User: The target is the molybdopterin synthase sulfur carrier subunit from Euryarchaeota archaeon.
Target sequence: MGEDSEYHRAIKVKLLLFGSIAEIFGRKNLEVAVEYGTTVNQLISRFHLSDKILSGIKIAVEGQIIDDLDIQLRDSSEIALMPPFSGG
The binder is a 91-residue minibinder, and it is the first template: MKIEKMLKKLEKESKKKKISDIEFIEIQVKMVDIINKLKKKVKKKGKKASKKQKKLIKESDKELIASQGGNKKALKKVVKLLKKLVKLLKQ

Computed backbone of the complex, before any changes:
């Protein structure tokens, strides 16, 4: 009737995968369908990455490195997963 | 016609005995694209859009979300819902 519900709306987000992370996935880019309001943490947890990889990873949303993984994703968000700096 | 070909291909892919995690994700993304195209067609009908057409859109989104985590049953149901919607839009 007059209710606006976005809770069951599917959106697309884009993972940008660098270095060893790209090797694990076998690609540099991956689009993923998620529910509106999915957080960065919820998205990443779906891939069951090892604790060793997760402890060293840097994450950026829309080009800005984040520490708060509870940030909610919007349609067409770009999320970069970067391994830690290596000397070379 | 193009959407029907896409749905036939997605139906075949969703029925495979072994679907990799990446393939599953790719199928879901193609389904979002189709849902968005069908949403536009329903919106163009305005007040002439049937309650069933609108309901099938909402159910398709819900089932696509439910398919997350490798739920093949939900994935296959999205195809069935989208095929019903395409048939209704042709009438």
């Amino acid at each position: 009737m007059g209710e606006d519900s976005e809770y069951h709306r599917a959106i697309k987000v884009k993972l940008l995968l660098f270095g060893s992370i790209a090797e694990i996935f076998g690609r540099k880019n991956l689009e993923v369908a998620v529910e509106y309001g999915t957080t960065v943490n919820q998205l990443i947890s779906r891939f069951h990455l090892s604790d060793k990889i997760l402890s060293g990873i840097k994450i950026a949303v829309e080009g800005q490195i984040i520490d708060d993984l509870d940030i909610q994703l919007r349609d067409s968000s770009e999320i970069a997963l970067m391994p830690p700096f290596s000397g070379g | 016609m193009k959407i029907e070909k896409m749905l036939k291909k997605l139906e075949k892919e969703s029925k495979k005995k072994k679907i990799s995690d990446i393939e599953f994700i790719e199928i879901q993304v193609k389904m979002v694209d189709i849902i968005n195209k069908l949403k536009k067609k329903v919106k163009k009908k305005g007040k002439k859009a049937s309650k069933k057409q609108k309901k099938l859109i909402k159910e398709s989104d819900k089932e696509l979300i439910a398919s997350q985590g490798g739920n093949k049953k939900a994935l296959k149901k999205v195809v069935k819902l989208l095929k019903k919607l395409v048939k209704l839009l042709k009438q």
Every structure and effect we discuss is computed: a structure prediction model's interface score, not an assay, decides whether a mutant counts as better or worse. The first mutant combines I to E at position 22, I to W at position 25 and K to Q at position 39. True or false: compared with the template, it changes predicted binding very little?

Reply: False; predicted binding deteriorates, by a large margin, so the template stays. All three positions are on the binder's helix 2. In the template, I22 packs on target L30, I25 covers L30, V32 and F47, and K39 only grazes R9. The mutant has no reliable predicted pose, so its new contacts can't be read. One likely problem is E22, which puts a charge where a greasy side chain met L30.

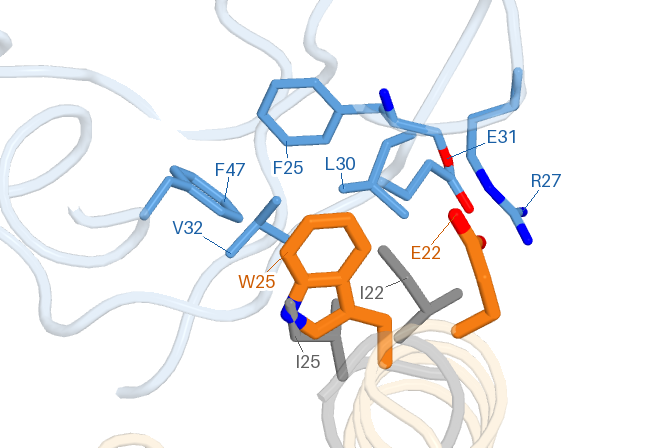
I22E and I25W laid onto the earlier design's pose, with the old side chains gray, the new ones orange and target residues including L30, V32 and F47 blue. Throughout, dashed lines are the polar contacts of just the one model drawn; the description keeps to bonds found in a majority of the models.

User: Next, I to V at position 25 with D to E at position 61. Would you expect this to help the binder engage the target?

Reply: No, it is predicted to hinder engagement severely, and the template is kept. I25 packs on L30, V32 and F47, while D61, on helix 3, packs on R9. Both replacements keep the chemical character and change only the size, yet the model no longer places the binder confidently. The contacts don't explain so large a drop.

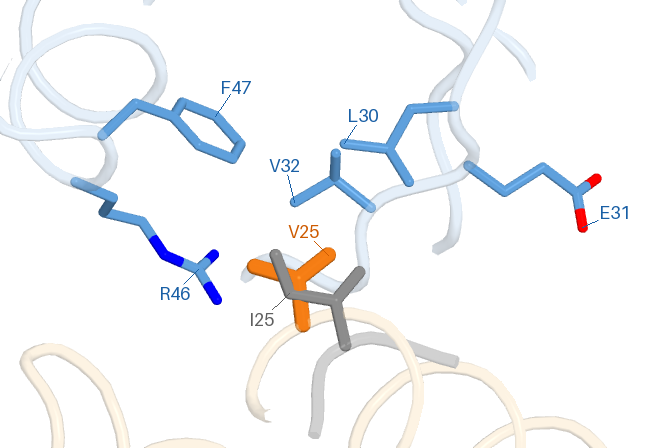
I25V beside target residues L30, V32 and F47.

User: Now four mutations: I to V at position 22, D to N at position 33, L to M at position 64 and Q to N at position 68. Does this mutant bind more tightly than the template in the predictions?

Reply: No; predicted binding is far weaker, and the template stands. Before the change, I22 packs on L30, D33 forms a salt bridge with K12, L64 packs on A10, and Q68 hydrogen-bonds to the backbone of A33 while packing on R46. No dependable pose replaces these. Losing the negative charge opposite K12 may contribute, since N33 can't form a salt bridge, but the four mutations aren't separated.

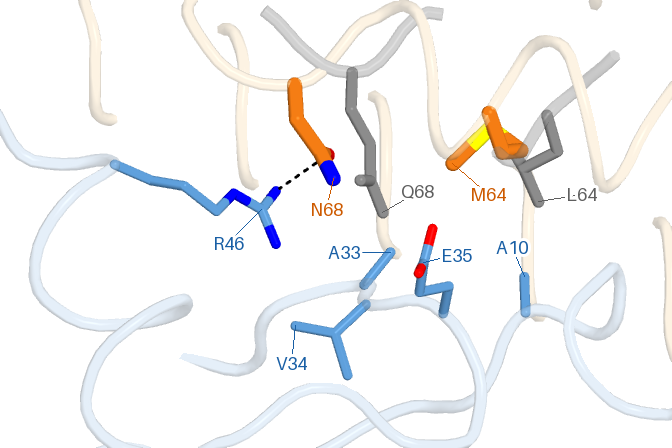
L64M and Q68N near target residues A10, A33 and R46.

User: If we introduced M to K at position 6, D to N at position 61 and Q to P at position 68, should we expect the binder to improve?

Reply: No, expect a steep predicted decline; the template is unchanged. M6, on helix 1, has no steady target contact, D61 packs on R9, and Q68 bonds to the backbone of A33 and packs on R46. The mutant's pose can't be trusted. A plausible culprit is P68, because proline tends to disrupt a helix and position 68 is in helix 3.

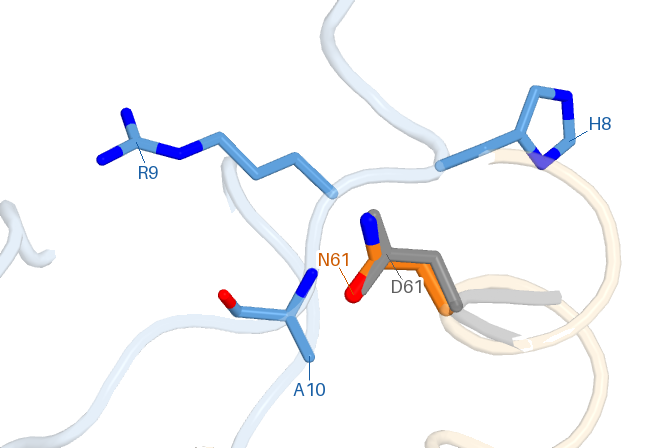
D61N near target residues H8, R9 and A10.

User: Take I to L at position 22, D to H at position 61 and Q to L at position 68. Does this reduce the predicted affinity?

Reply: No, it raises it, and this mutant becomes the template. L22 still packs on L30. H61 keeps its packing on R9 and adds a side-chain hydrogen bond to the backbone of A10. L68 gives up Q68's hydrogen bond and its contact with R46, and packs on A33 and V34 instead. A greasy side chain probably suits those two nonpolar residues, though the gain belongs to the three mutations together.

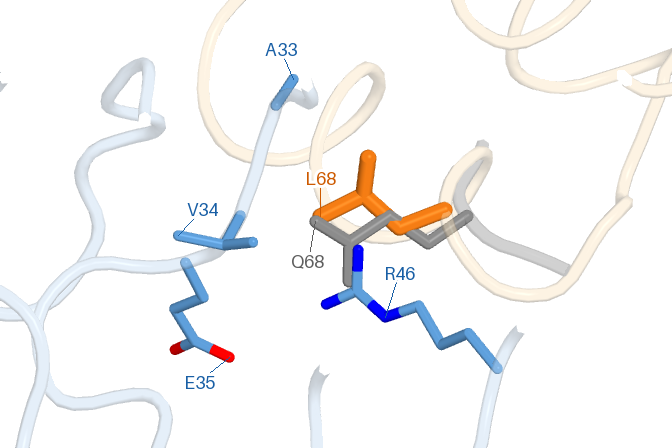
Q68L near target residues A33, V34 and R46.

User: On the new template, we try L to I at position 22, I to D at position 25, K to E at position 39 and L to M at position 68. True or false: predicted binding changes very little?

Reply: True; the prediction is about level, and the template is retained. I22 loses the packing on L30 and just brushes R27. D25 swaps packing on V32 and F47 for a salt bridge with R46. E39 is as marginal as K39 was, M68 still covers A33 and V34, and the unchanged V29 gains A33. The new charge pairing may offset the lost greasy contacts.

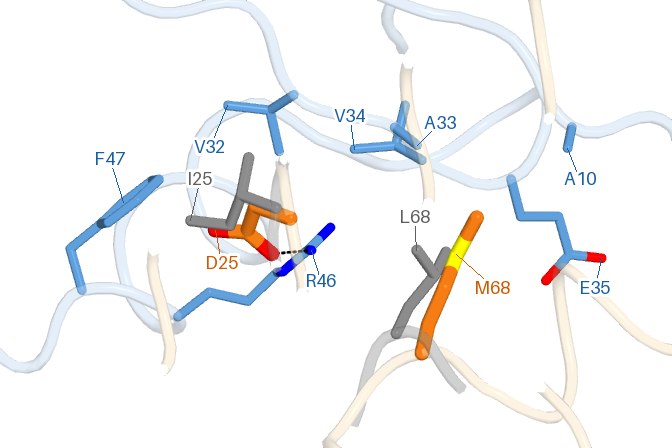
I25D and L68M near target residues V32, A33, V34, R46 and F47.

User: How about L to A at position 22 plus K to A at position 55? Would you expect that to help engagement?

Reply: No, it should hinder it badly, according to the model, so the template remains. L22 packs on L30, but A22 makes no steady contact. K55, on helix 3, touches nothing lasting before or after. Alanine is probably too small to fill the space at position 22, although this pair doesn't isolate that mutation.

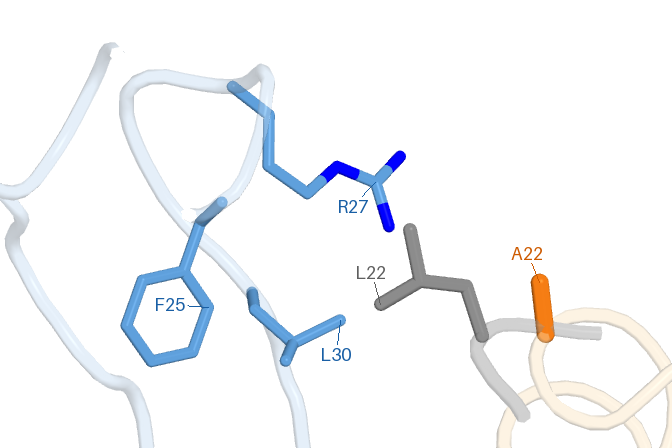
L22A near target residues F25, R27 and L30.

User: Next is K to F at position 58 with L to P at position 68. Does this mutant bind more tightly than the template in the predictions?

Reply: No; predicted binding is much weaker, and the template holds. The side chain of K58 hydrogen-bonds to the backbone of E3, whereas F58 packs on E6. L68's packing on A33 and V34 gives way to faint contact between P68 and S45 and R46. The whole binder also sits differently, perhaps because proline disturbs helix 3.

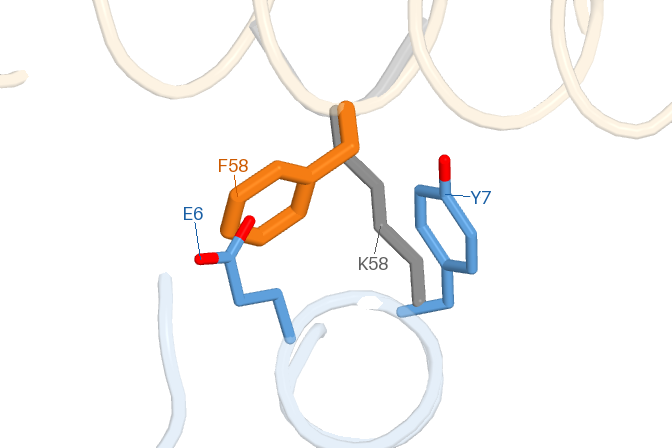
K58F near target residues E6 and Y7, with the old binder laid onto the new pose.

User: If we introduced L to A at position 22, K to M at position 55 and L to F at position 68, should we expect improvement?

Reply: No, expect a large predicted decline, with the template unchanged. F68 actually reaches more of the target than L68 did, packing on A33, V34, E35 and R46. M55 makes no steady contact, as with K55. A22 again loses L30, and its small size may cost more than the bulk at 68 returns.

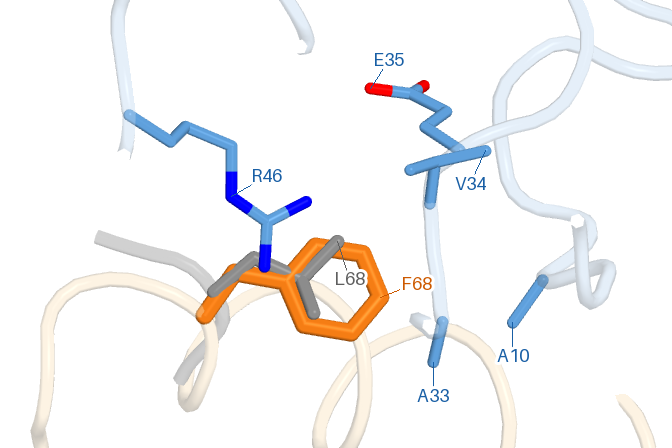
L68F near target residues A33, V34, E35 and R46.

User: Consider L to F at position 22, E to D at position 26, I to K at position 65 and L to A at position 68. Does this reduce predicted affinity?

Reply: Yes, it reduces it greatly, and the template is kept. In the template, L22 packs on L30, E26 forms a salt bridge with R27, I65 packs on H8, R9, A10 and E35, and L68 packs on A33 and V34. The mutant has no credible pose. K65 would bring a positive charge near R9, a possible source of repulsion, but four mutations changed at once.

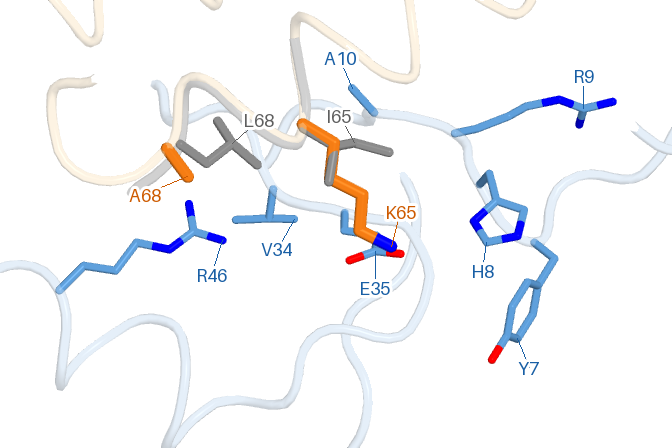
I65K and L68A laid onto the earlier design's pose, near target residues H8, R9, A10 and V34.

User: Now F to M at position 24 and K to Q at position 39. True or false: predicted binding barely changes?

Reply: False; predicted binding improves, and this mutant becomes the template. The contacts don't say why. Position 24, on helix 2, has no steady target contact with either residue, and K39's slight touch on R9 simply disappears with Q39.

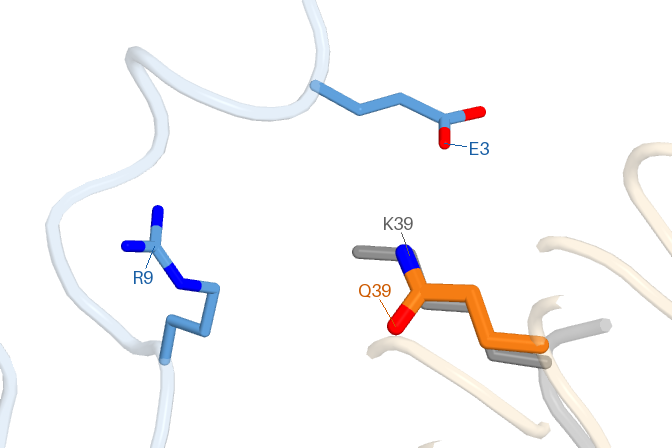
K39Q near target residues E3 and R9.

User: On that template, we try I to D at position 25, V to I at position 32, H to E at position 61 and L to Q at position 68. Would you expect this to help?

Reply: No, the model expects much poorer engagement, so the template stays. I25 packs on V32 and F47; the binder's V32 packs on A10, I11 and K12; H61 packs on R9 and A10 and bonds to the backbone of A10; L68 packs on A33 and V34. No firm pose survives. Putting polar groups at both 25 and 68 may strip away too much greasy contact, though D25 was tolerated in an earlier combination.

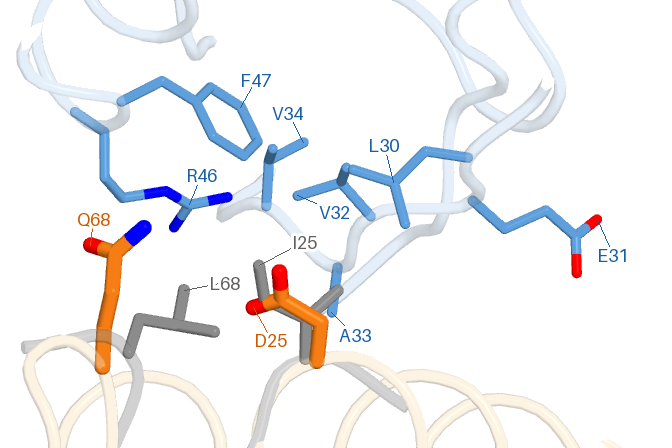
I25D and L68Q laid onto the earlier design's pose, near target residues V32, A33, V34 and F47.

User: Next, E to K at position 26, V to W at position 29, H to F at position 61 and K to Q at position 62. Does this mutant bind more tightly in the predictions?

Reply: No; predicted binding is far weaker, and the template is retained. E26 pairs with R27, V29 packs on E31 and V32, H61 contacts R9 and A10, and K62 packs on H8. The mutant can't be placed with confidence. K26 would set a positive charge against R27 instead of a negative one, a likely handicap, but not an isolated one.

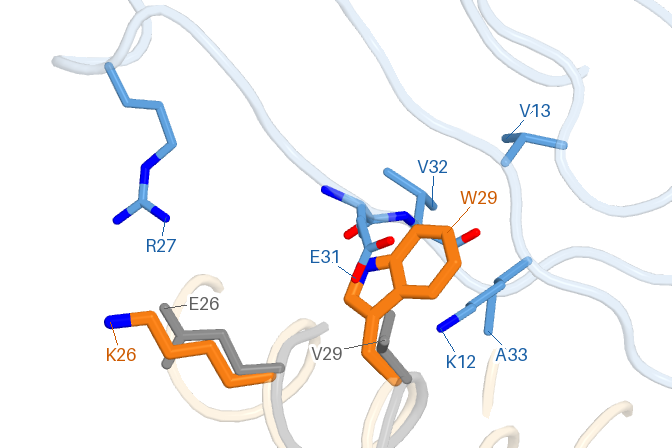
E26K and V29W laid onto the earlier design's pose, near target residues R27, E31 and V32.

User: If we introduced D to M at position 21, M to Q at position 31, K to L at position 62 and K to N at position 90, should we expect improvement?

Reply: Yes, improvement is predicted, and this mutant becomes the template. M21 gains packing on F47, where D21 had no steady contact. L62 keeps K62's packing on H8, while positions 31 and 90 stay away from the target. L22 loses R27 and I25 loses F47. Greasy M21 probably suits aromatic F47, but the gain is shared among four mutations.

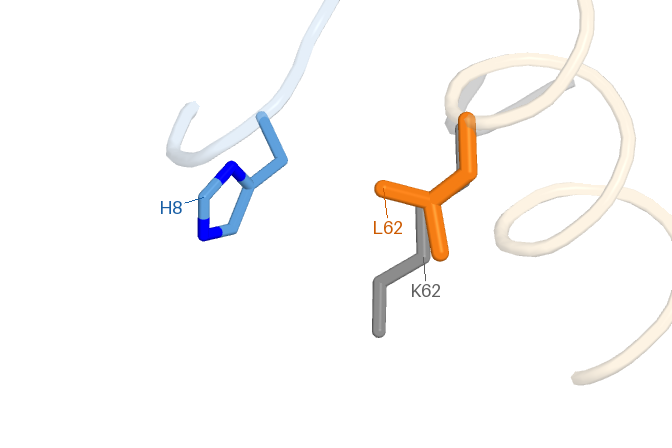
K62L near target residue H8.

User: Now I to V at position 25 with I to R at position 65. Does this reduce predicted affinity?

Reply: Yes, it reduces it sharply, and the template stands. V25 packs on L30 as well as V32. R65 keeps H8 and forms a salt bridge with E35, but loses the packing on R9 and A10. Nearby, L68 gains E35, while H61 loses its bond to A10's backbone, L64 its packing on A10 and D33 its packing on K12. One new charge pair probably can't repay that lost contact.

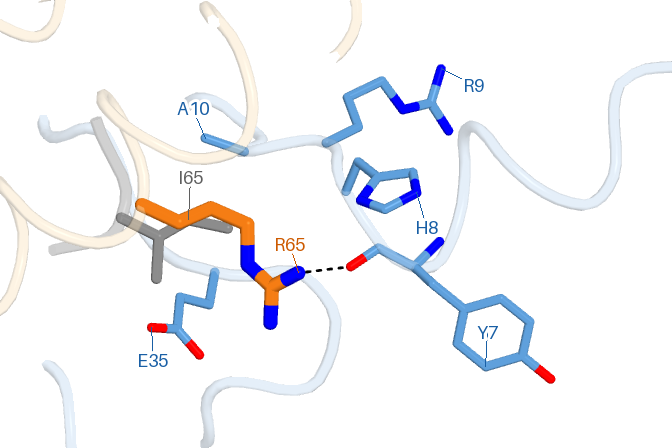
I65R near target residues H8, R9, A10 and E35.

User: Then Q to E at position 28, D to P at position 33 and L to M at position 64. True or false: predicted binding changes very little?

Reply: False; predicted binding deteriorates plainly, and the template is unchanged. E28 gains a salt bridge with R46, and M64 still packs on A10. P33, however, loses both the packing on K12 and the salt bridge to it. I25 gains F47, V29 gains A33, and H61's hydrogen bond moves from the backbone of A10 to that of H8. Losing the charge at 33 may outweigh these gains.

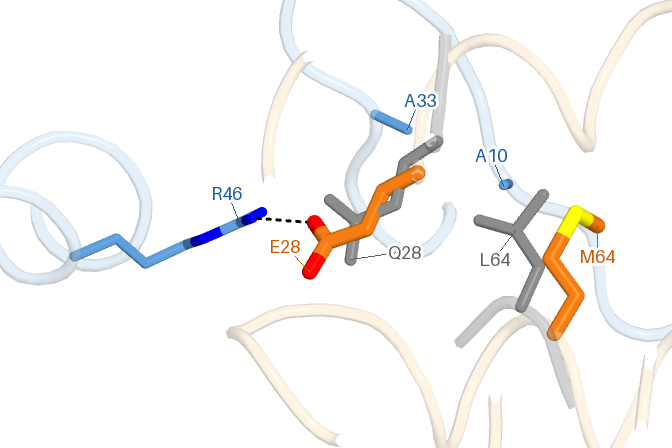
Q28E and L64M near target residues A10, A33 and R46.

User: Which design ends up best, and what does this target want from a binder?

Reply: The best is the mutant that brought in M21, Q31, L62 and N90, predicted to be far better than the starting design.
Final sequence: MKIEKMLKKLEKESKKKKISMLEMIEIQVKQVDIINKLQKKVKKKGKKASKKQKKLIKESHLELIASLGGNKKALKKVVKLLKKLVKLLNQ

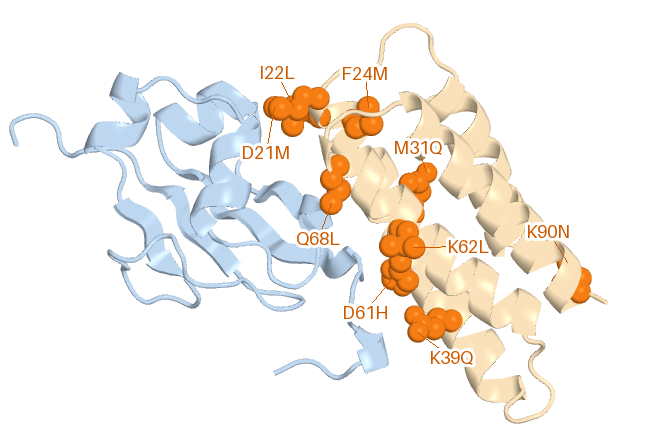
The whole final complex, with the target pale blue, the binder pale orange and the side chains that differ from the start shown as orange spheres.

The predictions favor two binder helices that pair greasy contacts with a few well-placed charges. On helix 2, they favor leucine at 22 to cover L30; alanine there appears only in mutants that fare far worse. Isoleucine at 25 packs on V32, and methionine at 21 reaches F47. E26 answers R27 and D33 answers K12, so keep those negative charges; every mutant that removes either one does worse, always alongside other changes.

On helix 3, I65 spans H8, R9, A10 and E35, and both charged replacements accompany large losses. L68 suits A33 and V34; methionine keeps that contact, while proline is best avoided. H61 pairs packing on R9 with a bond to A10's backbone, L64 covers A10, and L62 covers H8. Most mutations were tried in groups, so these remain leanings, not proven rules.